# Nanobody edits against a Porphyromonas DUF4825 domain-containing protein

The surface covered by this nanobody is a mostly helical patch on a DUF4825 domain-containing protein from Porphyromonas. It mixes hydrophobic, polar and charged side chains, with a short stretch of strand alongside. None of these binders has been made or assayed, so every structure and outcome is computed rather than measured.

Target sequence: MNRKSTKEQTADAFIYKFKTPYVGDNTKVIGIVDNLEYPDGLKYSSIEIKSKDLTLLVKMKQRKNVERDKLFRDAVMTFALIDNLKSLRYVNSITNEIIATFNRDEVNQMLKKNYLQIPVSSATQLQV

Starting nanobody (VHH, 112 residues): EVQLVESGGGLVQAGGSLRLSCVASGINIANKYLAWYRQPPGNERDWVATIGPRRTFYADSVKGRFTVSRDNAKNTLYLQMNSLEPEDTATYYCWDAHNEIWGQGTLVTVSS

On the target, F14, K17, F18, N26, T27, K28, I30, G31, D34 and N35 lie in helices, D25 in a loop, and Y44 and S45 in a strand. Numbering is sequential along each chain, with no antibody scheme applied. Each mutant is built on the running best, initially the starting nanobody, and compared with it.

## Mutant 1: W95F

With W95F, the predicted association with the target seems to deteriorate. The edit shrinks an aromatic side chain in CDR3 and removes its hydrogen-bond donor. Neither version can be placed reliably on the target, so contacts cannot explain the decline, and W95 stays.

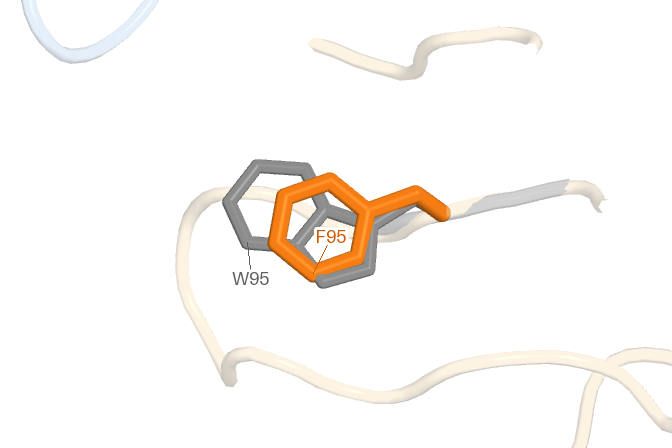
W95F with the old binder laid onto the new pose, the old side chain gray and the new one orange; target residues, blue in other close-ups, are too distant to be drawn. Dashes in these pictures mark polar contacts in a single prediction; only those that persist from model to model count as bonds in the text.

## Mutant 2: F57W

When F57W is introduced into the running best, predicted binding improves, and the nanobody gains a well-defined pose. W57, in CDR2, rests against the target's I30 and D34 and hydrogen-bonds to its Y44. Tryptophan offers a broader ring than phenylalanine and adds an NH donor, which probably suits this meeting of helix and strand. F57W is carried forward.

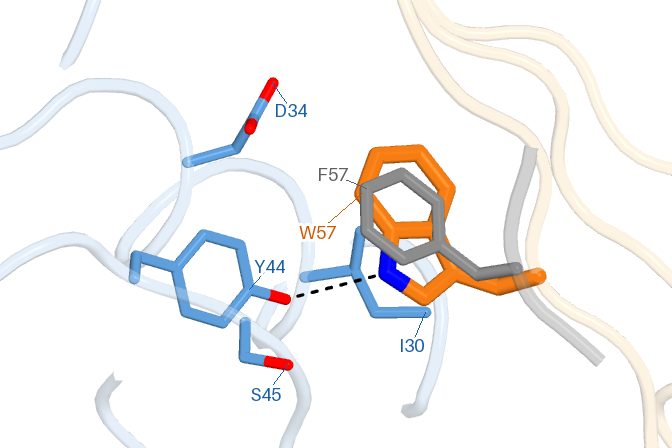
F57W beside target residues I30, D34, Y44 and S45.

## Mutant 3: Y33I

The Y33I mutant's modelled engagement with the target likely fades sharply. In the running best, Y33 of CDR1 lies against the target's F18, G31 and D34 and hydrogen-bonds to D34 and N35. Glycine leaves room on a helix for a flat ring to approach closely. Branched isoleucine has neither ring nor hydroxyl, which may be why no reliable pose remains. Y33 is kept.

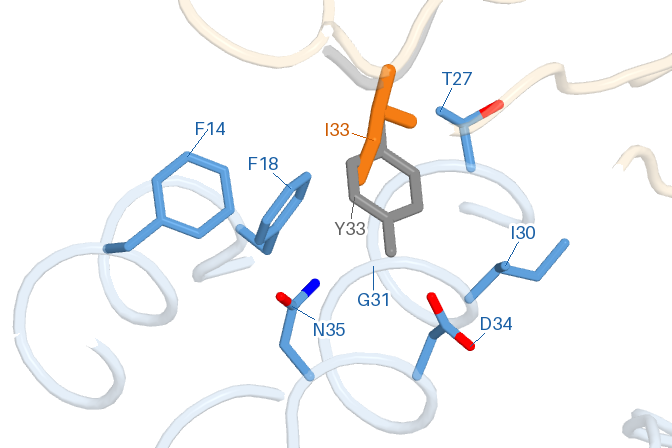
Y33I among target residues including F18, G31, D34 and N35.

## Mutant 4: R55S/E100R

Here is the call for R55S/E100R: predicted binding is far down. Beforehand, R55 in CDR2 touches the target's S45 and hydrogen-bonds to its backbone, while E100 in CDR3 forms a salt bridge with the target's K28. Serine has much less reach, and arginine at position 100 would put like charges together. Either edit could explain why the pose becomes uncertain, and both are dropped.

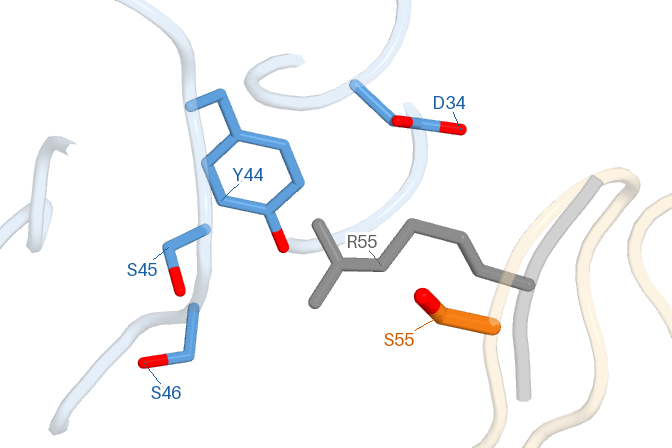
R55S near target residues D34, Y44, S45 and S46.

## Mutant 5: R55N

Our calculations indicate that R55N disfavors complex formation. The binder's N55 only grazes the target's D34, and the packing and backbone hydrogen bond at target S45 are gone. Asparagine can donate hydrogen bonds but appears too short to reach the strand. The running best keeps R55.

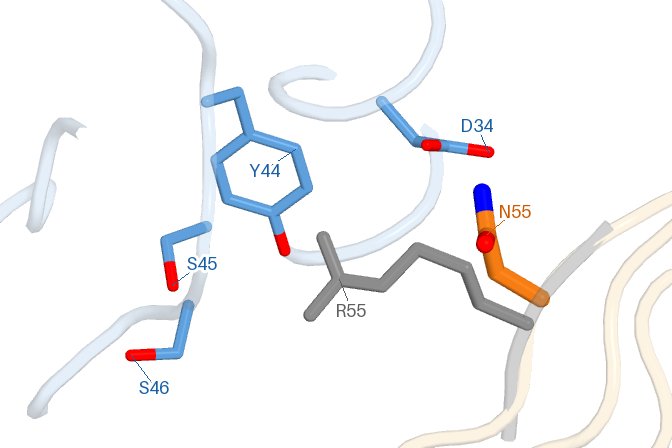
R55N with the target's D34, Y44, S45 and S46.

## Mutant 6: H98Q

With H98Q, the computed association seems to improve. In CDR3, H98 contacts the target's F14, whereas Q98 lies against both F14 and F18. The flexible glutamine may fit along these rings better than a rigid imidazole does. Although the binder's R55 stops packing against target S45, H98Q joins F57W in the running best.

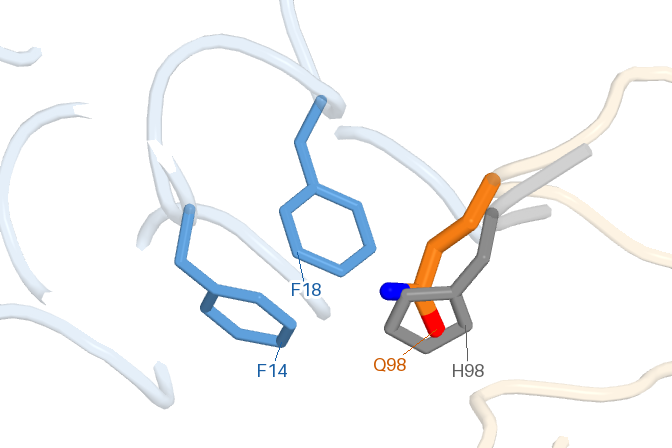
H98Q next to target residues F14 and F18.

## Mutant 7: A97N

When A97N is introduced into the running best, predicted binding is greatly weakened. A97 in CDR3 touches the target's T27. Asparagine keeps that contact, reaches target F18 and hydrogen-bonds to target K28, while the binder's R55 gains a bond to the backbone of target Y44.

However, the binder's A35 and T50 both lose target T27, and its Q98 loses target F14. The larger side chain may gain its contacts at the expense of the surrounding fit. The edit is not kept.

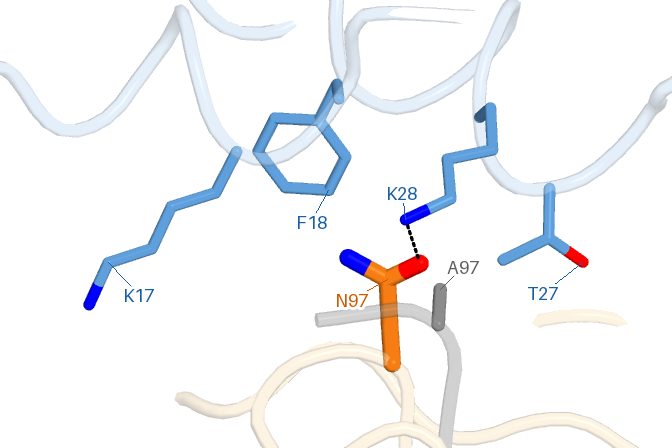
A97N among target residues K17, F18, T27 and K28.

## Mutant 8: A35Q

The A35Q mutant's engagement is expected to fall steeply. A35 in CDR1 sets its methyl group against the target's T27, and with glutamine there the nanobody has no dependable placement. The likely reason is a lack of room for a longer side chain, and A35 stays.

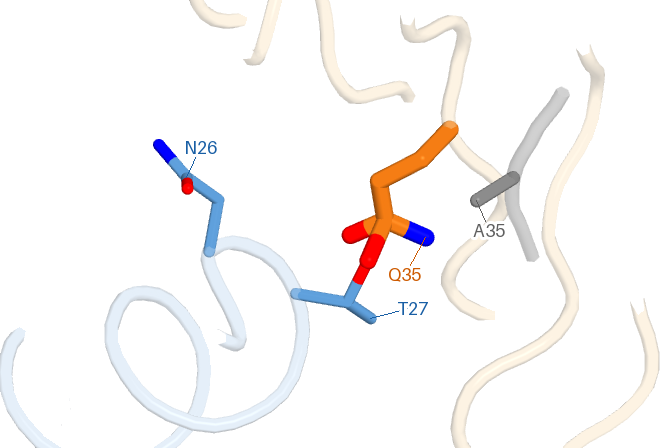
A35Q beside target residues N26 and T27.

## Mutant 9: Y33H

Here is the call for Y33H: computed binding is down by a wide margin. No convincing pose survives, although histidine is both aromatic and polar. Its shorter side chain probably cannot cover the target's F18 and G31 while also reaching D34 and N35, as tyrosine does. The running best is unchanged.

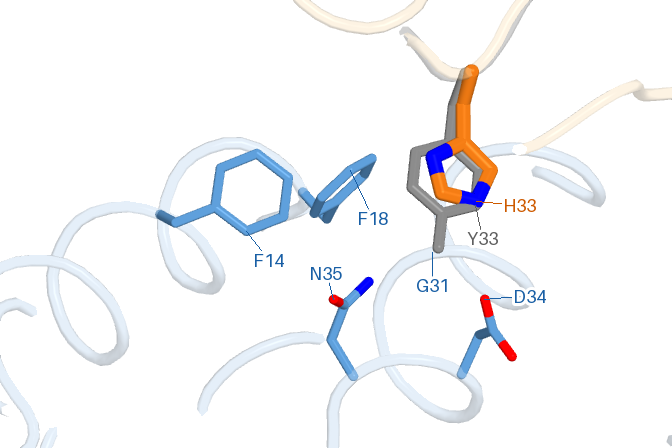
Y33H laid onto the earlier design's pose, with target residues F14, F18, G31, D34 and N35.

## Mutant 10: Y33L/E100D

Our calculations indicate that Y33L/E100D strongly disfavors complex formation. Leucine cannot reproduce tyrosine's hydrogen bonds to the target's D34 and N35. Aspartate keeps the charge that pairs with the target's K28 but has less reach. The mutant lacks a trustworthy pose, and the effects of the two edits cannot be separated. Neither is retained.

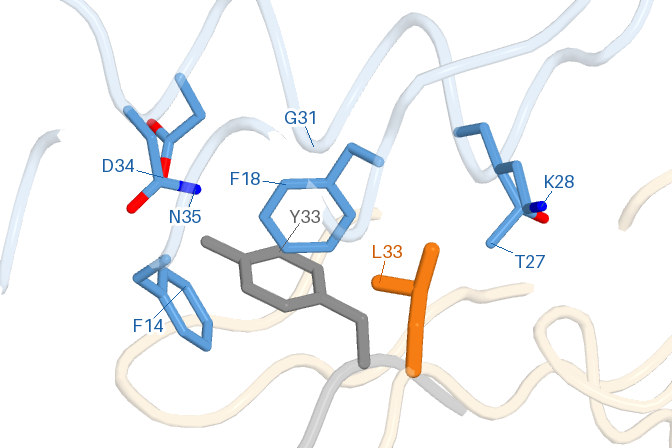
Y33L with nearby target residues including F18, G31, D34 and N35.

## Mutant 11: A35Y

With A35Y, the modelled association seems to deteriorate severely. A bulky ring replaces the methyl group that meets the target's T27, and the pose becomes unreliable. Glutamine and tyrosine differ in chemistry yet fare alike here, which points to size as the problem. Alanine remains.

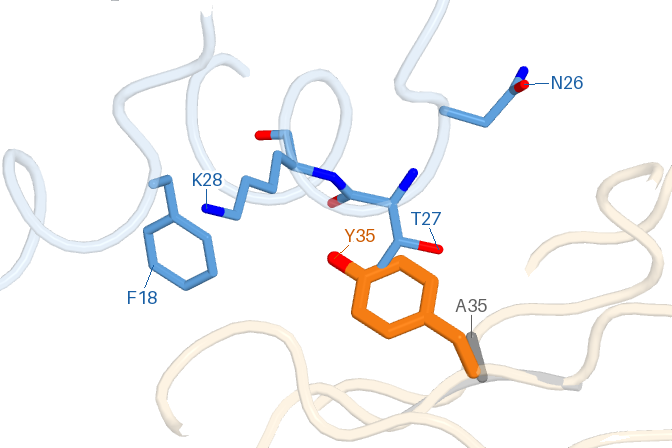
A35Y laid onto the earlier design's pose, with target residues F18, N26, T27 and K28.

## Mutant 12: W57R/W95Q

When W57R/W95Q is introduced into the running best, predicted binding is weakened. The binder's R57 preserves the contact with target I30 and the hydrogen bond to target Y44, adding a salt bridge to the target's D34 and a bond to its S45 backbone. In CDR3, W95 lies against the target's T27 and K28, whereas Q95 only brushes T27. Lost aromatic packing may outweigh the new polar contacts, though neither edit is tried alone. Both are discarded.

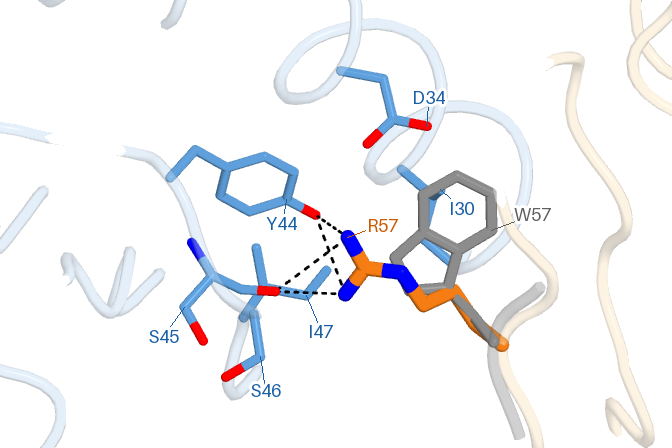
W57R near target residues including I30, D34, Y44 and S45.

## Mutant 13: W95Y

The W95Y mutant's predicted engagement likely intensifies a great deal. The binder's Y95 keeps the contact with target T27 and gives up the one with target K28. The gains appear in CDR2, where R55 packs against target S45 again and bonds to the backbone of target Y44, and W57 bonds to the backbone of target S45.

A slimmer ring may let the nanobody settle closer to the strand. Size cannot be the whole explanation, since phenylalanine fares worse than tryptophan in the starting design, so a polar group on the ring may also matter. W95Y is carried forward with F57W and H98Q.

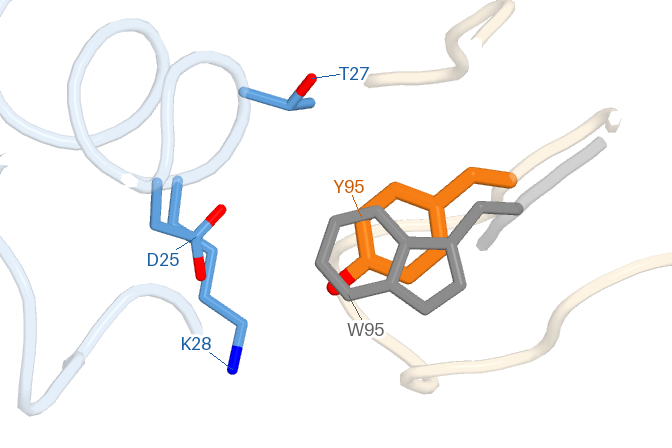
W95Y beside target residues D25, T27 and K28.

## Mutant 14: R55Y

Here is the call for R55Y: expected binding is sharply down. Arginine hydrogen-bonds to the backbone of the target's Y44 and S45, while tyrosine makes only glancing contact with its D34 and K43. The binder's W57 also loses its bond to target S45. As with R55N, the strand seems better served by a long, flexible donor, and R55 stays.

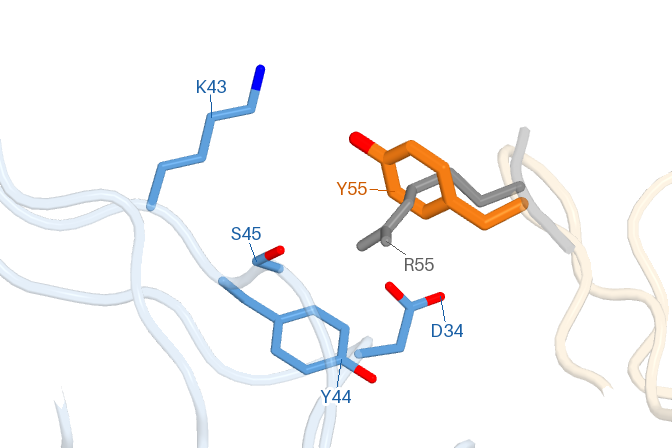
R55Y with target residues D34, K43, Y44 and S45.

## Mutant 15: A97N

Our calculations indicate that A97N, now made alongside the binder's Y95, again strongly disfavors complex formation. This time, replacing the alanine that touches target T27 leaves no credible pose at all. Crowding is still a plausible cause, though there are no contacts to confirm it. The running best keeps A97.

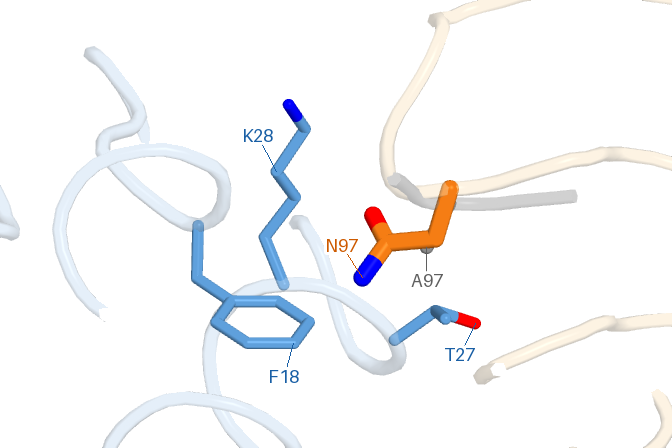
A97N near target residues F18, T27 and K28.

## Mutant 16: N28S

With N28S, the predicted association seems to hold. Binder position 28, in CDR1, makes no lasting contact with the target as either asparagine or serine, which fits the neutral result. The edit is not adopted.

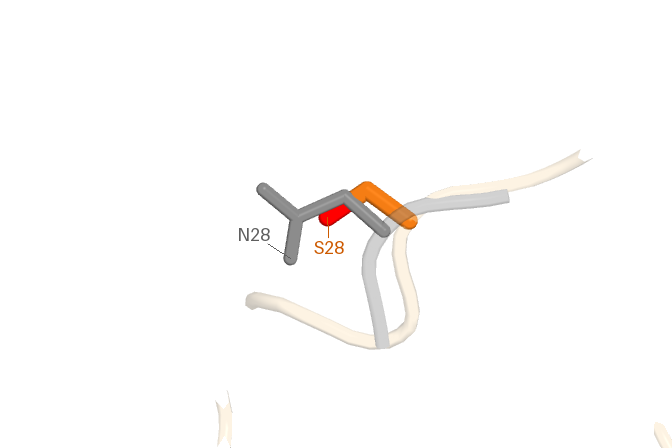
N28S, with no target residue near enough to be drawn.

## Mutant 17: W57L/A97S

When W57L/A97S is introduced into the running best, computed binding is much weakened. The binder's L57 touches the target's I30 and S46 but lacks tryptophan's packing against target D34 and Y44 and its hydrogen bonds to the strand. The binder's S97 meets target T27, as alanine does.

In CDR2, R55 lets go of target S45, and both R54 and R55 form salt bridges with target D34, apparently without making up the loss. The contacts cast suspicion on W57L, but A97S cannot be cleared. Both edits are dropped.

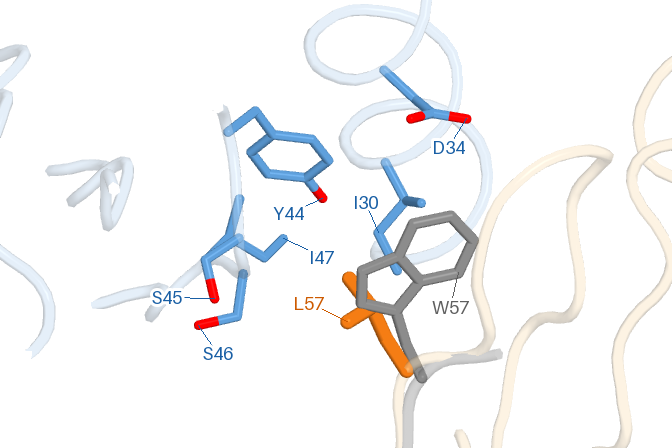
W57L among target residues including I30, D34, Y44, S45 and S46.

## Mutant 18: Y33E

The Y33E mutant's engagement is predicted to fade drastically. Glutamate removes the ring that covers the target's F18 and G31 and would bring a negative charge close to its D34. Repulsion may contribute, but every replacement tried here leaves the pose unresolved, so losing tyrosine is probably enough. Y33 stays.

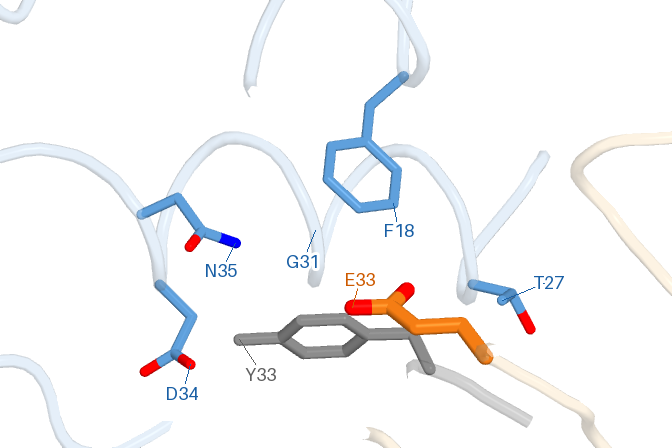
Y33E with target residues F18, T27, G31, D34 and N35.

## Mutant 19: K32H/A97N

Here is the call for K32H/A97N: predicted binding is up. Where the binder's A97 touches only target T27, N97 lies against the target's F18 and T27 and hydrogen-bonds to its K28 and the backbone of its K17. Meanwhile, the binder's T50 loses its packing against target T27 and I30, and R55 loses its bond to the backbone of target Y44.

A97N alone fares far worse on this same background, so K32H makes the difference when asparagine is present. The contacts do not show how, because neither lysine nor histidine at this CDR1 position steadily touches the target. An effect on loop shape is possible, and K32H is never tried alone. Both edits are kept.

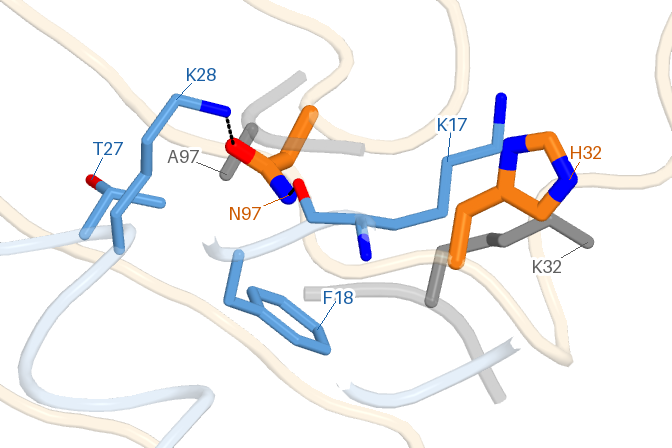
A97N and K32H, with target residues K17, F18, T27 and K28.

## The resulting design

The overall best is K32H/F57W/W95Y/A97N/H98Q. It is predicted to bind far better than the starting nanobody, and its interface is modelled with confidence.

Final sequence: EVQLVESGGGLVQAGGSLRLSCVASGINIANHYLAWYRQPPGNERDWVATIGPRRTWYADSVKGRFTVSRDNAKNTLYLQMNSLEPEDTATYYCYDNQNEIWGQGTLVTVSS

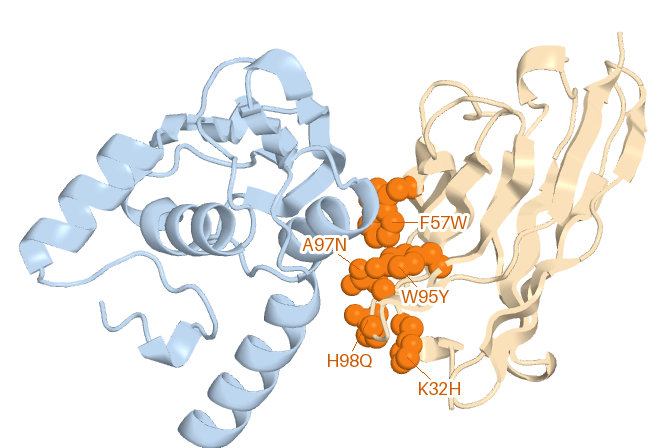
The whole final complex, with the target pale blue, the binder pale orange and the side chains that differ from the start as orange spheres.

## What this target wants from a binder

Over the helices, the predictions favor tyrosine at binder position 33, covering the target's F14, F18 and G31 and hydrogen-bonding to its D34 and N35. Toward the strand, they favor tryptophan at 57, spanning target I30, D34 and Y44, and arginine at 55, reaching the backbone of target S45.

Around the target's T27, they favor a small alanine at binder position 35 and tyrosine at 95, although neither is among the final model's main contacts. In that model, the binder's unedited Y37 and T50 hydrogen-bond to target T27, and its framework W47 rests on target N26 and I30. In CDR3, glutamine at 98 suits target F14, glutamate at 100 pairs with target K28, and asparagine at 97 is favored only together with histidine at 32.

The predictions argue against replacing the binder's Y33 or R55, enlarging its A35, or introducing A97N alone. Less firmly, because those edits come in pairs, they argue against removing the rings at 57 and 95 or altering E100. New hydrogen bonds and salt bridges appear in several mutants that fare worse, so each gain is best weighed against what the rest of the interface gives up.